Q: What surface does this minibinder cover on its target, a DM2 domain-containing protein from Marchantiales?

The target: MVLPAVKAAAAAAAKAAKKAAPKVPKAPGAVGSHGLTKAFTVSPALKKFVGTAEISRTETMKKLWAYIKDKNLQDPMAKREIVCDETLKQLFPEKERINFLEIPRLLSAHFPKKGQS

The starting binder: PSPREEENAVDLLMLQIAMIQDNPGSLDLKRAGRRTIRRVKRRFPHSVIVQALADFLERVINQ

A: It covers a hydrophobic patch formed by the target's Met61, Trp65, Phe100, Leu101, Ile103 and Pro104, bordered by the positively charged Arg57, Lys69, Lys79 and Arg80. The binder's first helix lies across the patch, its second reaches target Arg80, and its third meets an alanine-rich stretch. All structures and binding outcomes here are computed, not measured.

Q: Take the best design so far as the reference, beginning with this one. Does Asp11→Ala in the binder's first helix help or hurt?

A: It is predicted to hurt. Asp11 forms a salt bridge with target Arg57 and rests against Met61 and Pro104. Alanine meets target Lys62 instead, in a different pose, suggesting that the charge pair helps position the helix.

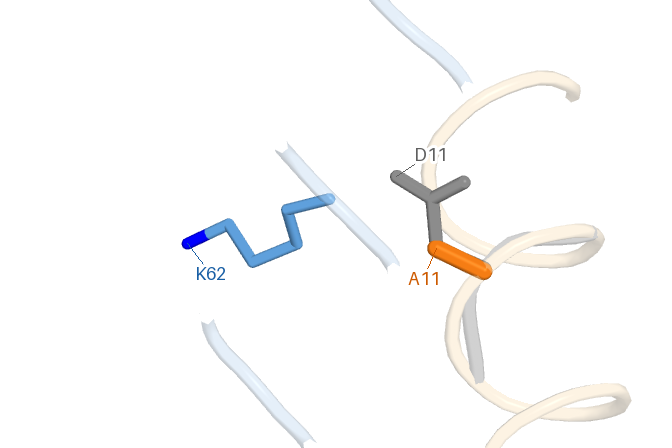
Asp11→Ala beside target Lys62, with the old side chain gray and overlaid on the new pose, the new one orange and the target blue. Throughout, dashed lines are the polar contacts of just the one model drawn; the discussion ignores those that don't recur across predictions.

Q: Is Ile17→Asn, in the same helix, harmful or helpful to the complex?

A: Harmful, by prediction. Both side chains touch target Ala9, and binder Ala18 gains contact with target Val6. A polar amide may suit these nonpolar surroundings less well.

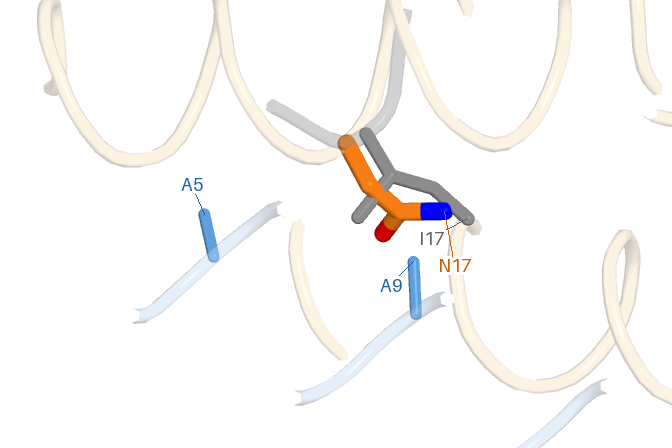
Ile17→Asn with target Ala5 and Ala9.

Q: Does the third-helix variant Phe56→Tyr bind more tightly or more loosely than the reference?

A: More loosely, as modelled. Phenylalanine lies against target Ala8 and Ala12, while tyrosine keeps only Ala12. The added hydroxyl may fit poorly among methyl groups.

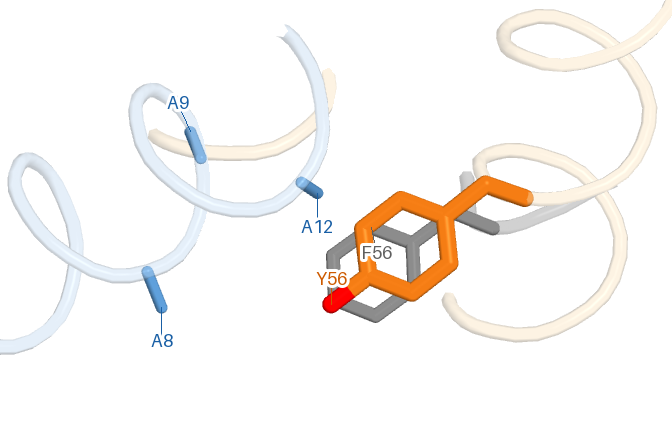
Phe56→Tyr with target Ala8, Ala9 and Ala12.

Q: Is Asp28→Ile, in the second helix, an improvement or a regression?

A: A large predicted regression. Asp28 holds target Arg80 through a salt bridge, a backbone hydrogen bond and packing. Isoleucine cannot pair with that charge, and the variant has no reliable placement on the target.

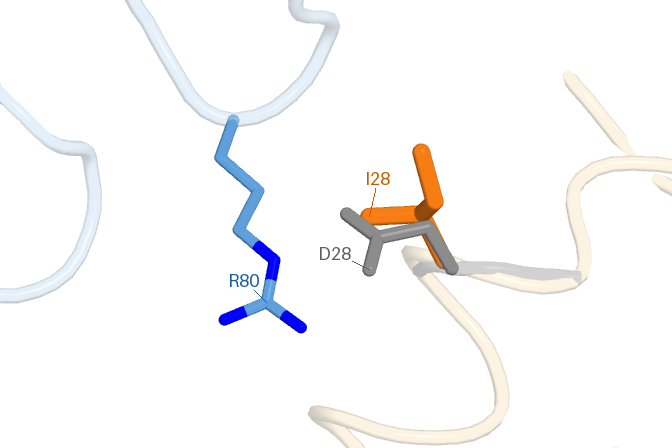
Asp28→Ile overlaid on the earlier pose, beside target Arg80.

Q: Does Ile49→Leu, in the third helix, help or hurt?

A: Neither, in the prediction, so Ile49 stays. Isoleucine sits against target Leu36, which leucine only grazes, while binder Asp22 gains packing against target Trp65. These small changes may offset each other.

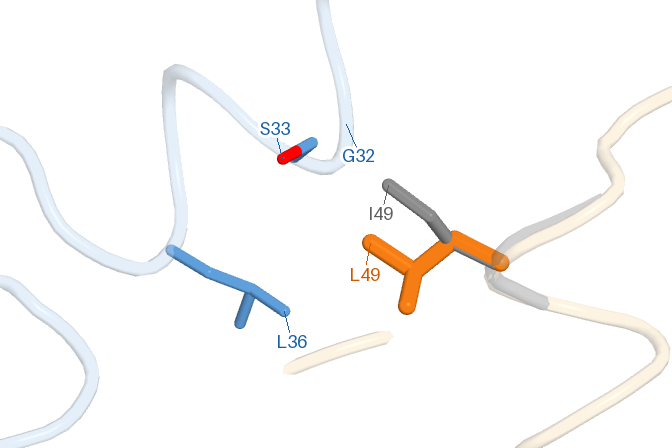
Ile49→Leu with target Gly32, Ser33 and Leu36.

Q: Is Ala32→Met, in the second helix, harmful or helpful?

A: It is expected to be very harmful. Alanine touches target Phe100, and methionine also reaches Arg80 and Leu101. But the pose shifts, binder Asp28 loses its backbone hydrogen bond and packing with target Arg80, and binder Arg4 nears the target's like-charged Lys113. The extra bulk probably crowds the site.

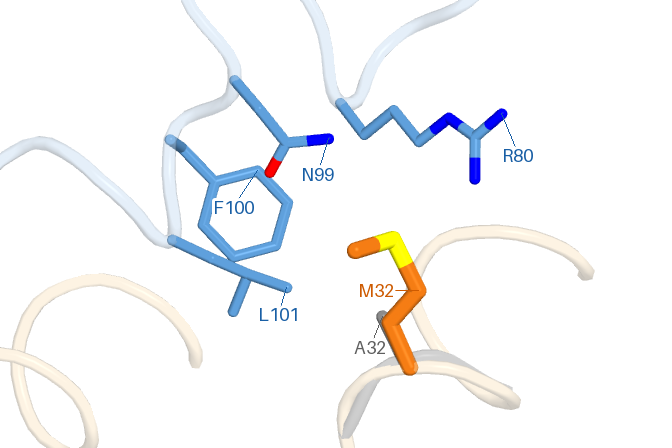
Ala32→Met with target Arg80, Phe100 and Leu101.

Q: Does Asp28→Asn make binding tighter or looser?

A: Far looser, by prediction. No dependable pose emerges. Asparagine keeps roughly aspartate's shape but lacks its charge, which points to the salt bridge with target Arg80 as the important feature.

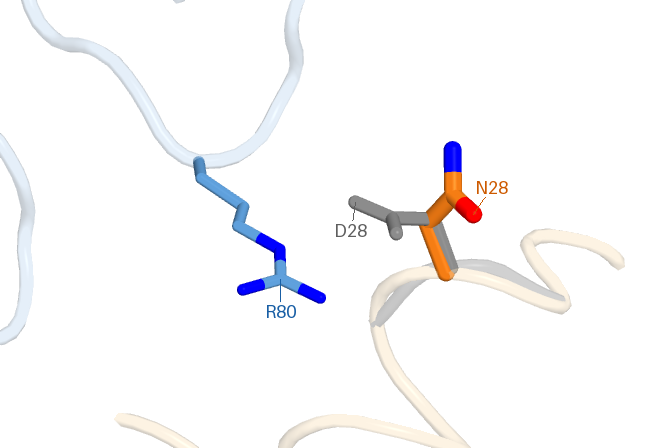
Asp28→Asn overlaid on the earlier pose, beside target Arg80.

Q: Is Glu7→Asp, in the first helix, an improvement or a regression?

A: A predicted improvement, and it becomes the reference. The shorter acid still rests against target Arg57 and adds a salt bridge to Lys114, which may account for the gain.

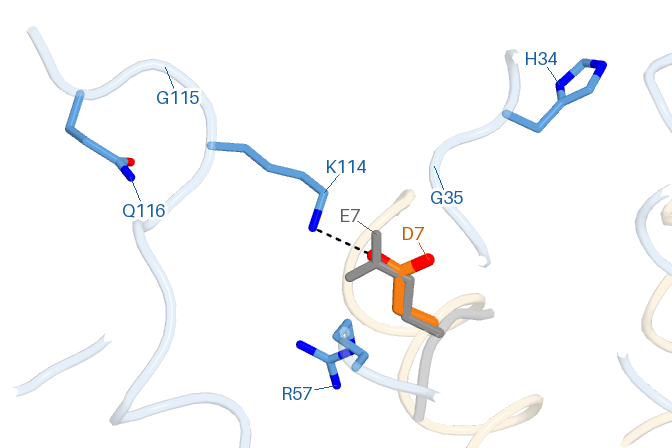
Glu7→Asp with nearby target residues, including Arg57 and Lys114.

Q: Does Ile49→Lys help or hurt?

A: It hurts, as modelled. In this reference Ile49 has no consistent target contact. Lysine only brushes target Ala16 and Leu36, although binder Arg4 gains a hydrogen bond to the backbone of target Pro112. Another positive charge may be unwelcome near so basic a target.

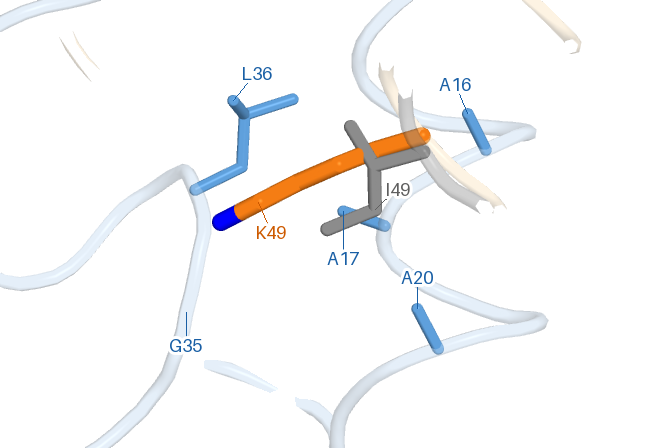
Ile49→Lys with nearby target residues, including Ala16 and Leu36.

Q: Is Met14→Gln, in the first helix, harmful or helpful?

A: Helpful, by prediction, and it is carried forward with Asp7. Both side chains lie against target Thr58. The pose shifts and binder Asp28 loses its packing against target Arg80, so these contacts do not explain the gain.

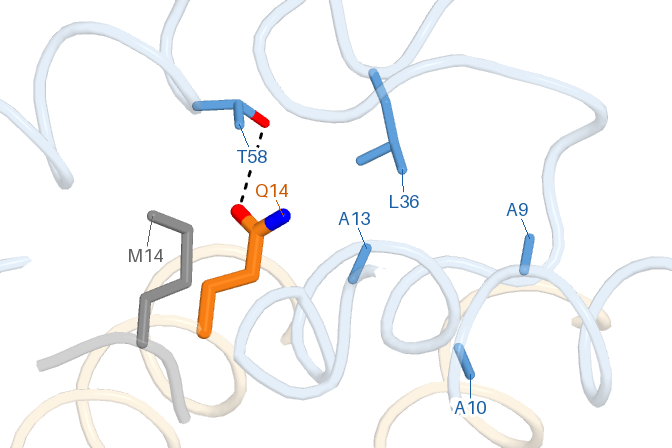
Met14→Gln with nearby target residues, including Leu36 and Thr58.

Q: Does the Phe56→Met variant bind more tightly or more loosely than the reference?

A: More tightly, as computed, making it the new reference. Phe56 by now only skims target Ala17, and methionine skims Ala9 in a shifted pose. A flexible side chain may let the binder settle better, though such faint contacts are weak evidence.

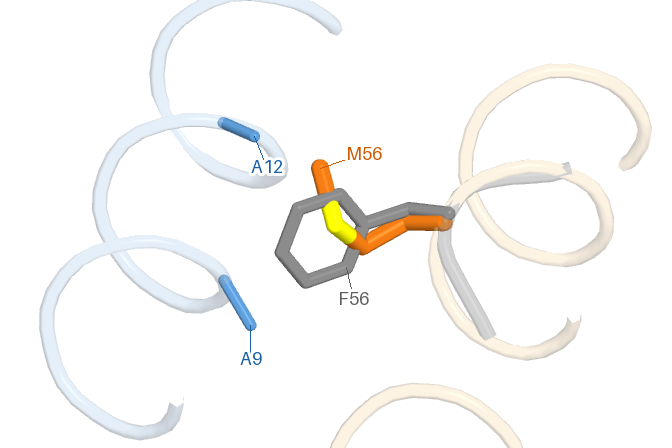
Phe56→Met with target Ala9 and Ala12.

Q: Is Leu12→Ile, in the first helix, an improvement or a regression?

A: A large regression in predicted binding. Leucine contacts target Phe100, Leu101 and Pro104, and isoleucine misses Phe100. Binder Asn8 also loses its hydrogen bond to target Ser108, and binder Asp11 its packing against target Arg57. Branching nearer the backbone seems to spoil a close fit.

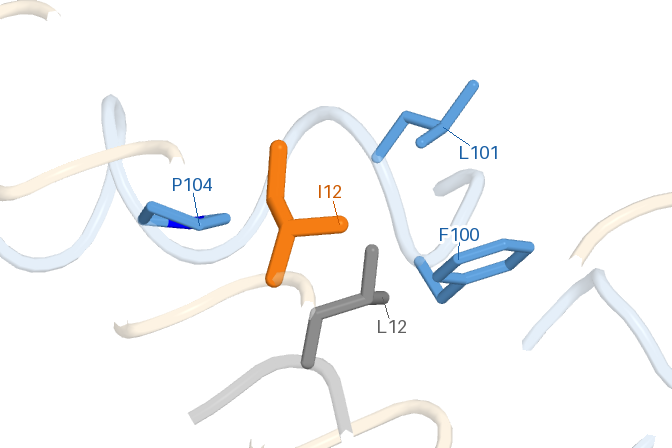
Leu12→Ile with target Phe100, Leu101 and Pro104.

Q: Does Ile17→Val help or hurt?

A: Neither, as modelled, and Ile17 stays. The pose moves, but neither side chain keeps a lasting target contact. Valine preserves the nonpolar character that asparagine removes, which may be why it is tolerated.

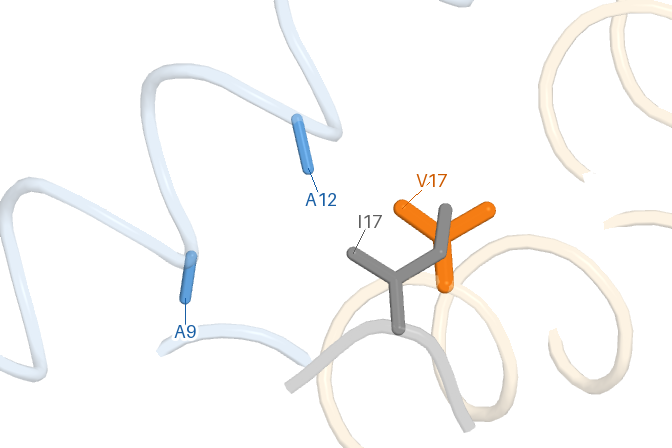
Ile17→Val with target Ala9 and Ala12.

Q: Is Ser26→Gly, in the loop before the second helix, harmful or helpful?

A: Very harmful, by prediction. Serine's faint contact with target Lys79 disappears, as does the packing of binder Asp11 against target Arg57 and of binder Ala32 against target Phe100. Glycine may loosen the loop that aligns the two helices.

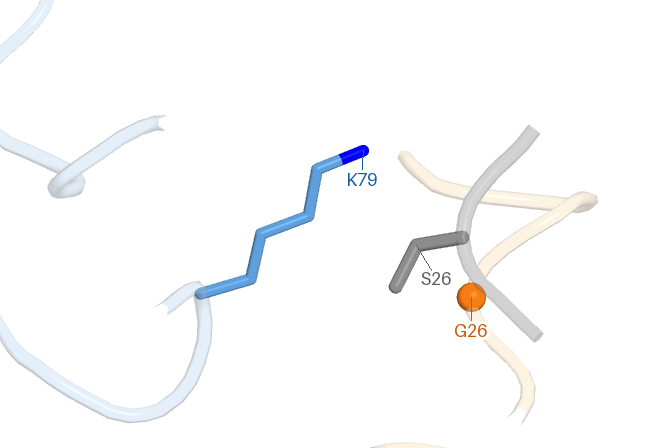
Ser26→Gly with target Lys79.

Q: Does Gln16→Glu, in the first helix, make binding tighter or looser?

A: Looser, as computed. Both residues lie against target Phe100, but the pose shifts. A charged group probably costs more than a neutral amide to shield from water beside that ring.

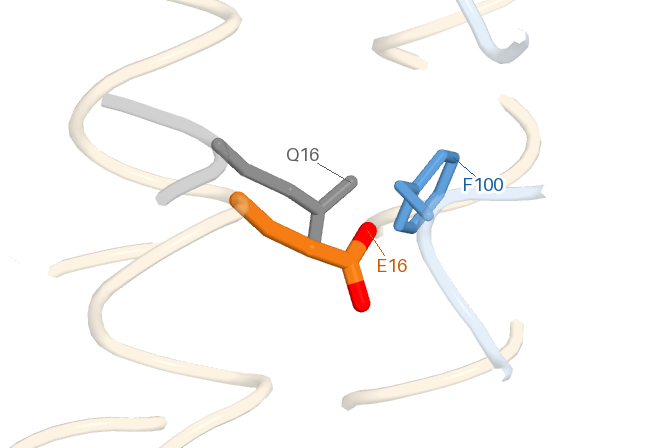
Gln16→Glu with target Phe100.

Q: Is Leu29→Asn, in the second helix, an improvement or a regression?

A: A large predicted regression. Leucine nestles against target Lys79 and Arg80, whereas the variant cannot be placed with confidence. Lysine and arginine have long hydrocarbon stems, which a short polar residue probably covers poorly.

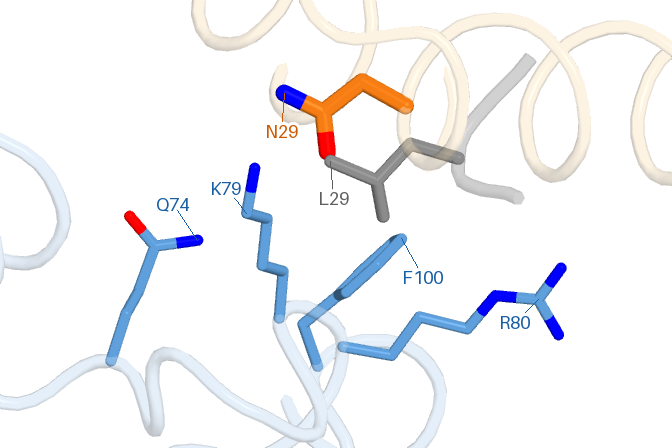
Leu29→Asn with target Gln74, Lys79, Arg80 and Phe100.

Q: Does Asp28→Thr help or hurt?

A: It is predicted to hurt greatly. Threonine touches target Arg80, but the salt bridge is gone and the pose shifts. As with isoleucine and asparagine, the missing negative charge is the likely cause.

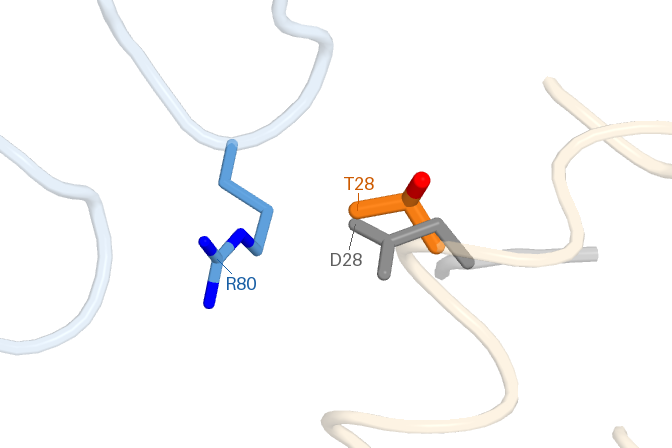
Asp28→Thr with target Arg80.

Q: Which design comes out best overall?

A: The one carrying Glu7→Asp, Met14→Gln and Phe56→Met: PSPREEDNAVDLLQLQIAMIQDNPGSLDLKRAGRRTIRRVKRRFPHSVIVQALADMLERVINQ

It is predicted to bind far better than the start, with a confidently modelled interface. Here binder Gln14 hydrogen-bonds to the backbone of target Thr58 and also touches Met61. Binder Asp7 still meets target Arg57, but its salt bridge to Lys114 is absent, so that explanation remains tentative.

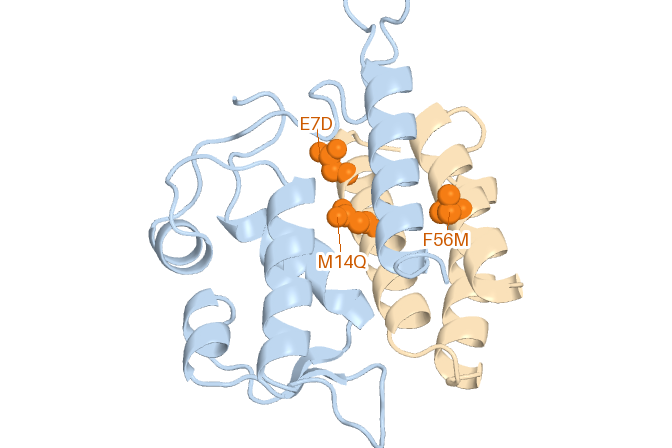
The whole final complex, with the target pale blue, the binder pale orange and the side chains that differ from the start as orange spheres.

Q: What does this target want from a binder?

A: The predictions favor a hydrophobic center edged with acids. Binder Leu12, Leu15, Ala18 and Met19 cover the patch around target Trp65 and Phe100, while binder Asp11, Asp22 and Asp28 pair with target Arg57, Lys69 and Arg80, respectively. Of these binder residues, only Asp11, Leu12 and Asp28 are tested by substitution, and the latter two are especially sensitive.

Elsewhere on the binder, the predictions favor leucine at 29, a small residue at 32, serine at 26, glutamine at 14 and 16, aspartate at 7 and methionine at 56. Positions 17 and 49 tolerate a similar nonpolar residue. They disfavor removing the charge at 11 or 28, changing the branching at 12, adding bulk at 32, placing glycine at 26 or an acid at 16, and making 17, 29, 49 or 56 more polar.